# Redesigning a minibinder against a GAF domain-containing protein

The target was a GAF domain-containing protein from the FCB group of bacteria, or possibly one domain of it: MAITVIPFNMPEPMEIPSHLVEQLKSMPADAAVSRAMELLMQIEAADYMVYERVDADGNLQLVEACGKNGPDASLLEALSADGLHGTSLADSTSTLAGQAFGQGSSLLIMGQHDDNKTSPLPPALLTFLLGDSGVGNVGFLYVLTFEDGDRPLGALTLIRQASEGPLNHEQPNLTQAVRLLLAEILAAG

The starting design was a 65-residue minibinder: MSPKGNDAFNRIMFSDVDPEEATGEEAEEYLRSLEIFREEEGDELADAVDEQYRRLMRAWKKKNQ

This is the structural model for those sequences.
Amino acid sequence: MAITVIPFNMPEPMEIPSHLVEQLKSMPADAAVSRAMELLMQIEAADYMVYERVDADGNLQLVEACGKNGPDASLLEALSADGLHGTSLADSTSTLAGQAFGQGSSLLIMGQHDDNKTSPLPPALLTFLLGDSGVGNVGFLYVLTFEDGDRPLGALTLIRQASEGPLNHEQPNLTQAVRLLLAEILAAG
Amino acid sequence: MSPKGNDAFNRIMFSDVDPEEATGEEAEEYLRSLEIFREEEGDELADAVDEQYRRLMRAWKKKNQ
């Protein structure tokens, strides 16, 4: 079975502390996303995260890529190597965000890579995920979109290795709460 | 995806249950959720979700043995 792409919505958000809401709302939007990525790492929601933003000109930018110890240069380089960012969202259809907006939905991308089938993942990202130990399974990539009505704002992708399993316990509900807050912040500016 | 289908999908994907080792109520809940998802989203997508989830849980177990 090849890697599978599944449109989905996260489950119901849980409540988050008001001081965290106020902290994130007081920051510039990209800084708020970066801080939220740190918080999601603290609850072990992902092994890696990727933040993509639609800029004022409508172009999709790769803003940040991180692992458990902060910014991850190898991941950022892998995502940048294919030259898939820096053009309009409509032309960026092979990026993580571009695929999600092309389908009009957040996506779960998961499963075993089949060398005989076309991967939905950018090739350099696939190589990064399969790495030294990576014969076959890319794990779970949750591509979470940000919108203001019909206007695309960006996406945050949570990447979990197969050994971590899917999002579990309260992670999905916390992630959804953070995602909705970030969408509000991005929409405001 | 329909609201009912998405709810069933979320119960499958966020359950932390290994369907090949689950017993009793956990096993029944997985199968029930999968059947609701199948009714809402069709056989092809339901089969793909079930197969991919089982493969990932098998891969997870092998890595953690």

The site included the target's N-terminal stretch from M1 to P11, a largely nonpolar strand surface bearing L108, M110, F140 and Y142, and the loops and short helical segments from A162 to P172. The binder's first helix presented N6, F9, N10, M13 and F14 to this site, and its third helix presented V49, E51, Q52, R55, L56, W60 and K63. All structures and binding outcomes here were predicted from a modelled interface, and none was measured.

Variant 1. The starting design, the first working design, received N6I and L56Y together. Binder N6 had hydrogen-bonded to the backbone of target N9, and binder L56 had rested against target M110, N137 and F140. Predicted affinity decreased, and the complex could not be modelled reliably. A lost hydrogen bond or crowding by tyrosine could have been responsible, but the two effects were not separable.

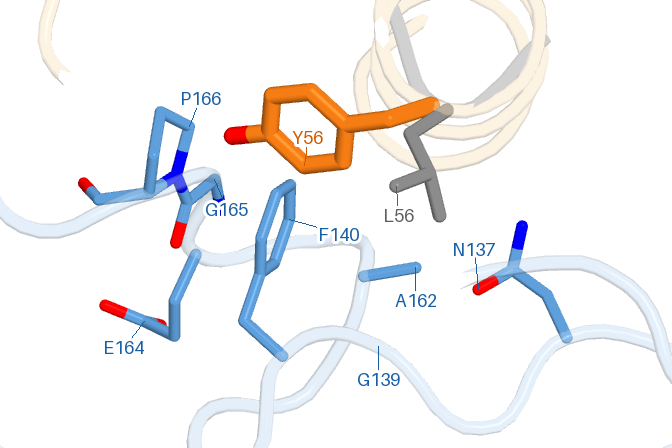
L56Y is shown near target N137, F140 and A162, with the variant laid onto the earlier design's pose, the old side chain gray, the new one orange and target residues blue. Throughout, dashed lines are the polar contacts of just the one model drawn; only those that persist from model to model count as bonds in the text.

Variant 2. W60Q replaced a third-helix tryptophan that lay against target S163 and E164 and hydrogen-bonded to the S163 backbone. Predicted binding was about the same, so the working design stayed. Glutamine touched target S163 and bonded to the backbones of S163 and E164, suggesting that a smaller polar group could substitute for the ring at this polar patch.

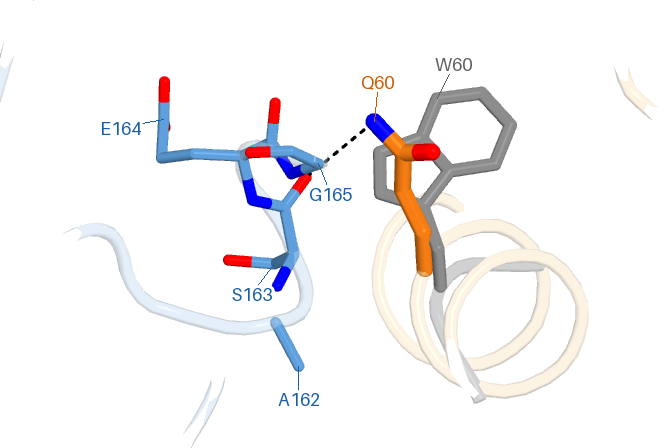
W60Q is shown beside target A162, S163, E164 and G165.

Variant 3. F14W enlarged a first-helix ring that sat among target P11, Y142, L167 and P172. The variant was predicted to bind worse, and its placement on the target was uncertain. This nonpolar pocket may have had room for a six-membered ring but not for tryptophan's fused rings.

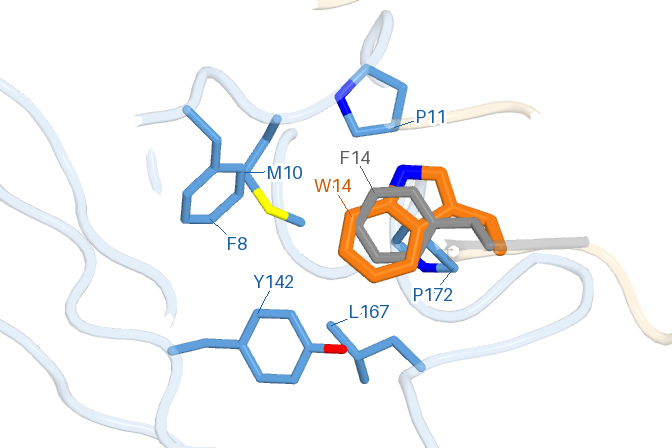
F14W is shown among target P11, Y142, L167 and P172.

Variant 4. Q52M changed a third-helix glutamine that touched target M1 and M110 and hydrogen-bonded to target T4 and the A2 backbone. The modelled interface deteriorated, with no dependable binding geometry. Flexible methionine perhaps gave up the amide's hydrogen bonds without supplying enough packing in return.

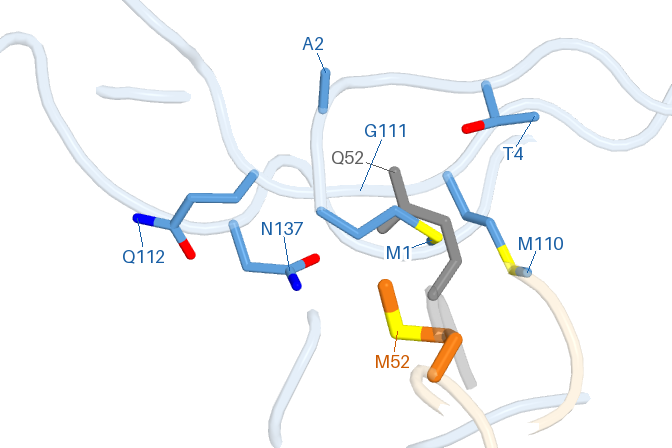
Q52M is shown with target M1, A2, T4 and M110.

Variant 5. V49S put a small polar residue in place of a third-helix valine that contacted target I6. Predicted affinity was essentially unchanged, and valine was retained. The variant could not be positioned with confidence, so the result only hinted that the valine contact contributed little.

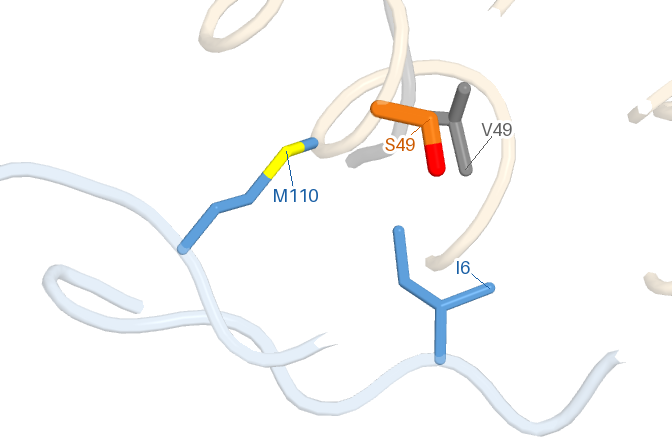
V49S is shown near target I6 and M110.

Variant 6. M57Y altered a third-helix methionine that only grazed target P166. The modelled interface held level, and the replacement was not kept. Tyrosine found no lasting contact with the target, as might be expected at the margin of the site.

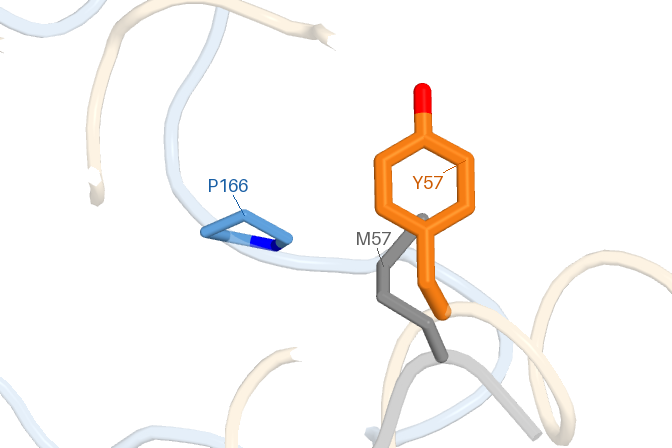
M57Y is shown beside target P166.

Variant 7. R55I exchanged a third-helix arginine, which lay against target M1 and Q112, for a shorter, uncharged residue. Predicted affinity increased, and this became the working design. Isoleucine merely brushed target Q112 and N137, but binder L56, M57 and W60 gained contacts with target G139, P166 and G165, respectively. Removing the long, charged side chain may have let the helix settle closer.

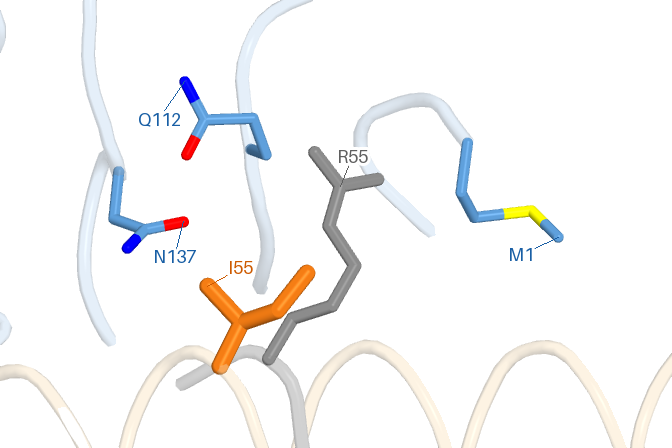
R55I is shown with target M1, Q112 and N137.

Variant 8. N6Q and W60T were made together. Binder N6 had bonded to the target N9 backbone, while binder W60 now lay along target S163 to G165 and bonded to the E164 backbone. The pair was predicted to bind far worse and yielded no trustworthy arrangement. Glutamine's extra length might have misplaced its amide, and threonine is short and poorly suited to helices, but neither replacement could be blamed individually.

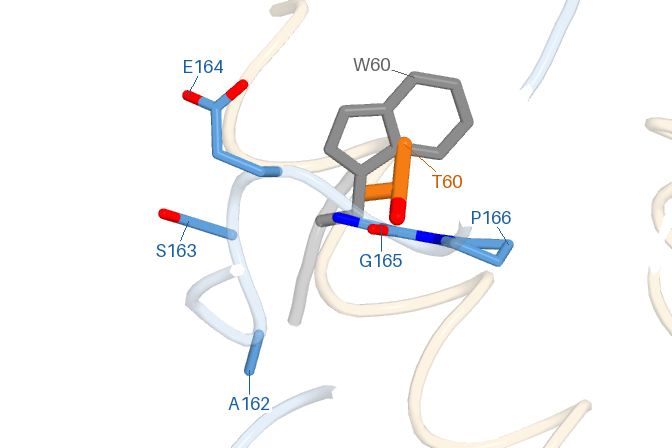
W60T is shown alongside target S163, E164 and G165.

Variant 9. L56S shrank a third-helix leucine surrounded by target M110, N137, G139, F140 and A162. The modelled interface improved greatly, and L56S joined R55I in the working design. Serine still touched target F140 and hydrogen-bonded to the A162 backbone. Binder Q52 gained bonds to target N137 and the G139 backbone, and binder V49 shifted from target I6 to M110, although binder M13 and D16 lost contact with target M110 and N168, respectively. A small polar residue probably fitted better against the exposed target backbone and let its neighbours reseat.

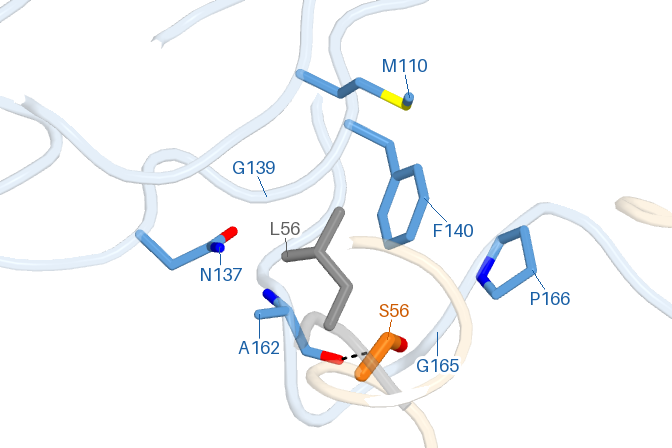
L56S is shown among target M110, N137, G139, F140 and A162.

Variant 10. M1W replaced the binder's first residue, a loop methionine that touched target F8. Predicted affinity decreased sharply. Tryptophan lay against target P7 instead, and binder D16 gained contact with target H169. These modest changes did not explain so large a loss.

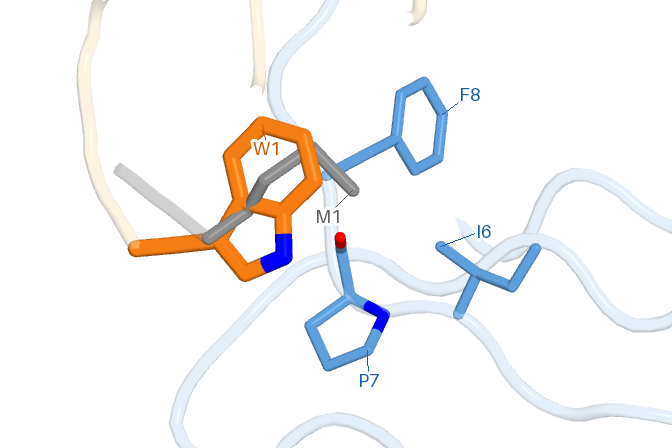
Binder M1W is shown near target I6, P7 and F8.

Variant 11. D16A and L45N changed a loop aspartate that hydrogen-bonded to target H169 and a third-helix leucine that skimmed target T4 and I6. This combination was predicted to bind worse. Alanine made no persistent target contact, while asparagine kept leucine's glancing ones. The cost could have come from the missing bond or from asparagine's polarity and weaker helix preference.

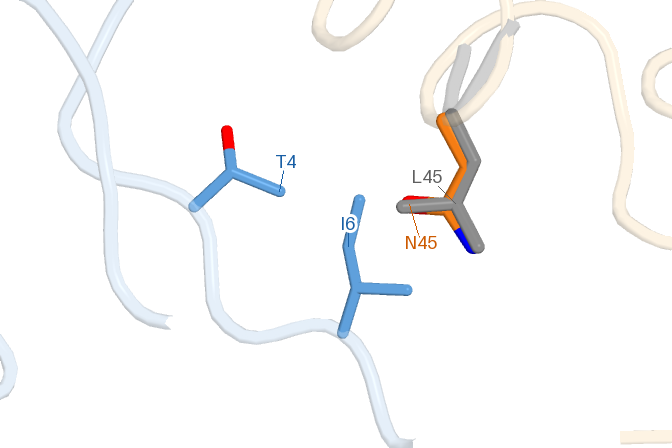
L45N is shown beside target T4 and I6.

Variant 12. N6S and F9V shortened two first-helix residues. Binder N6 had both touched target N9 and bonded to its backbone, and binder F9 had nestled among target I6, F8 and L108. The modelled interface deteriorated severely. Serine preserved the hydrogen bond but not the packing, and valine reached only target F8. Reduced surface contact was the likely cause, though each replacement's share was unknown.

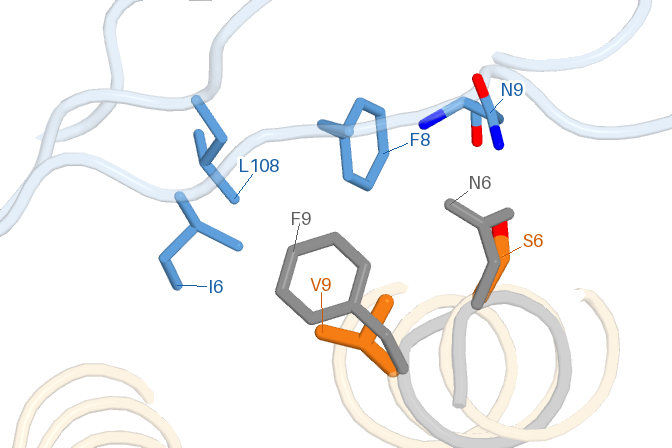
F9V and N6S are shown with target I6, F8, N9 and L108.

Variant 13. Q52F was combined with W60Q. Binder Q52 now touched target M110, G111 and F140 and bonded to N137 and the G139 backbone, while binder W60 touched only target S163. The variant was predicted to bind better, and both replacements entered the working design. Phenylalanine spread across target M1, M110, G111, Q112, N137, G139 and F140. Binder Q60 stayed on target S163, and binder N10 lost contact with target P11. A flat, rigid ring may have covered the glycine-lined surface in a way methionine could not. W60Q alone had been neutral, which pointed toward Q52F, but that comparison came from an earlier design and did not settle the credit.

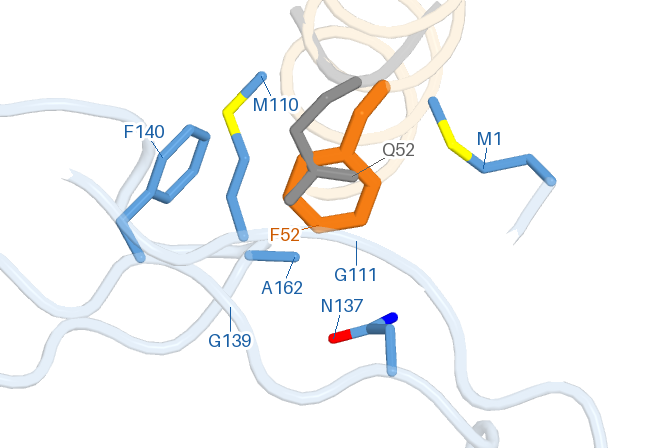
Q52F is shown against target M110, G111, N137, G139 and F140.

Variant 14. F52W enlarged the ring lying over target M110, G111, G139 and their neighbours. A large decrease in predicted affinity followed. Tryptophan kept most of the contacts, losing target M1 and adding A162. That exchange alone did not account for the result, though the bulkier ring may have strained the fit.

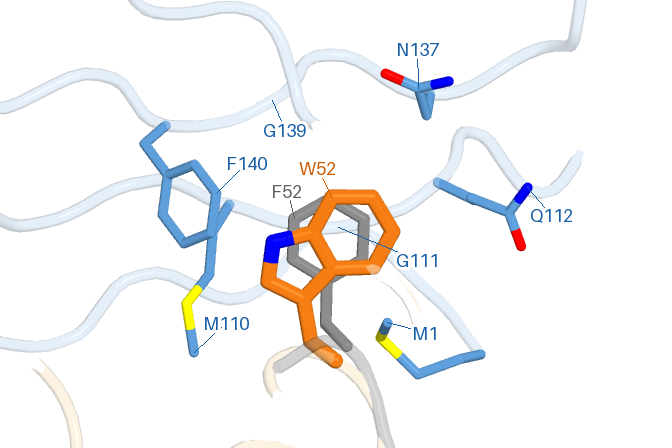
F52W is shown with target M1, M110, G111, G139 and F140.

Variant 15. F9Y added a hydroxyl to the first-helix ring held by target I6, F8 and L108. The design was predicted to bind much worse. Tyrosine touched the same residues, and binder M1 gained contact with target F8. A plausible cost was burying a hydroxyl in nonpolar surroundings without a hydrogen-bond partner.

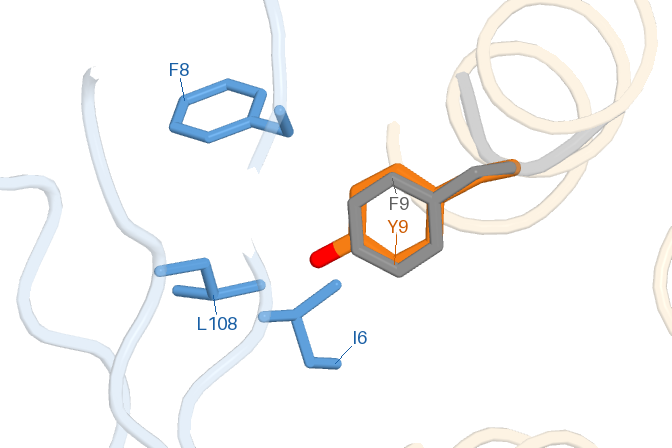
F9Y is shown among target I6, F8 and L108.

Variant 16. F14Y added a hydroxyl to the ring bordered by target P11, Y142, L167 and P172. Predicted affinity hardly moved, and the working design kept phenylalanine. Tyrosine preserved those contacts, and binder M1 again picked up target F8. This pocket apparently tolerated an extension at the ring's tip better than tryptophan's added width.

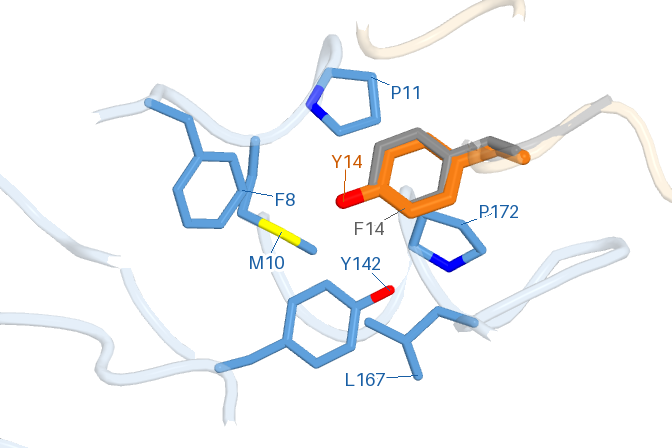
F14Y is shown with target P11, Y142, L167 and P172.

Variant 17. F52Y modified the third-helix ring spanning target M1, M110 to Q112, N137, G139 and F140. The modelled interface was about as good as before, so phenylalanine remained. Tyrosine retained the packing and added hydrogen bonds to target N137 and the backbones of G111 and G139. Those bonds may only have repaid the cost of stripping water from the hydroxyl.

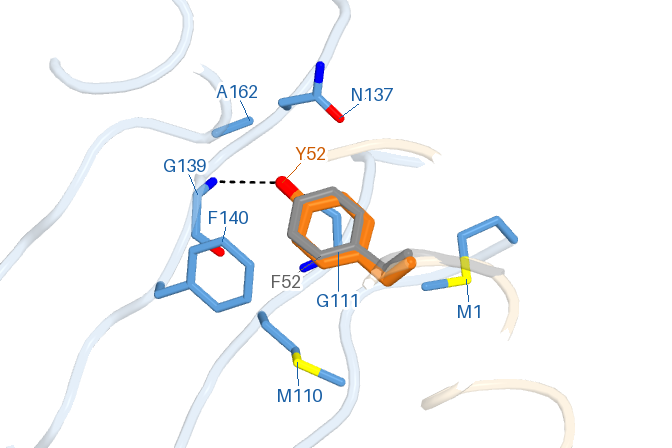
F52Y is shown beside target M110, G111, N137 and G139.

Variant 18. N6F replaced the first-helix asparagine that touched target F8 and N9 and bonded to the N9 backbone. Predicted affinity decreased steeply. Phenylalanine lay against target P7 and F8 and made no such bond. Elsewhere, binder Q60 gained a bond to the target E164 backbone and binder V49 lost target M110. The ring's packing probably could not replace asparagine's close polar fit against target N9.

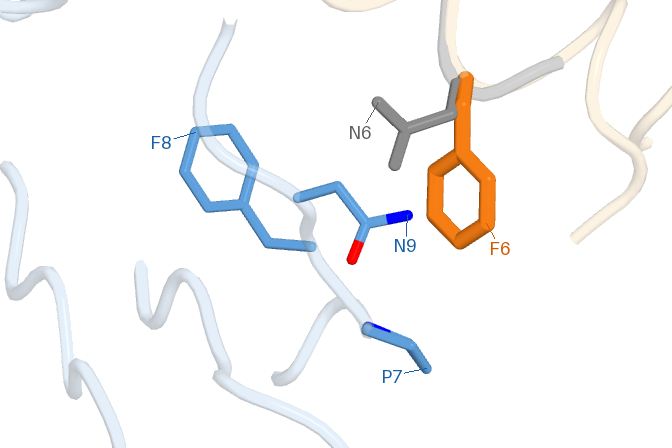
N6F is shown near target P7, F8 and N9.

The best design overall was variant 13, which carried Q52F, R55I, L56S and W60Q. Its interface was modelled with confidence, and it was predicted to bind far better than the starting design.

Its sequence was: MSPKGNDAFNRIMFSDVDPEEATGEEAEEYLRSLEIFREEEGDELADAVDEFYRISMRAQKKKNQ

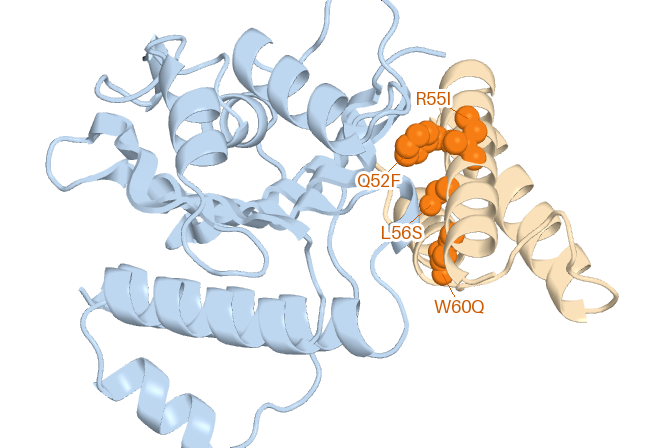
The whole final complex is shown with the target pale blue, the binder pale orange and the side chains that differ from the start as orange spheres.

On the binder's first helix, the predictions favored keeping the original chemistry. Binder N6 and N10 hydrogen-bonded to the target N9 backbone, and every variant that altered N6 fared worse, although only N6F tested it alone. Position 9 favored phenylalanine, with no hydroxyl, against target I6, F8 and L108, beside the nonpolar contacts of binder M13. Position 14 accepted phenylalanine or tyrosine in the pocket around target Y142 and L167.

On the third helix, the predictions favored phenylalanine or tyrosine at position 52 over target G111 and G139, isoleucine rather than arginine at 55, and a small serine at 56 that could reach the target A162 backbone. Positions 49 and 57 tolerated the replacements tried, and position 60 accepted glutamine as readily as tryptophan. The predictions argued against tryptophan at binder positions 1, 14 and 52, and against combining D16A with L45N. Overall, they favored rings sized to their pockets and compact polar groups facing exposed backbone, while extra bulk or extra hydrogen bonds did not by themselves raise predicted affinity.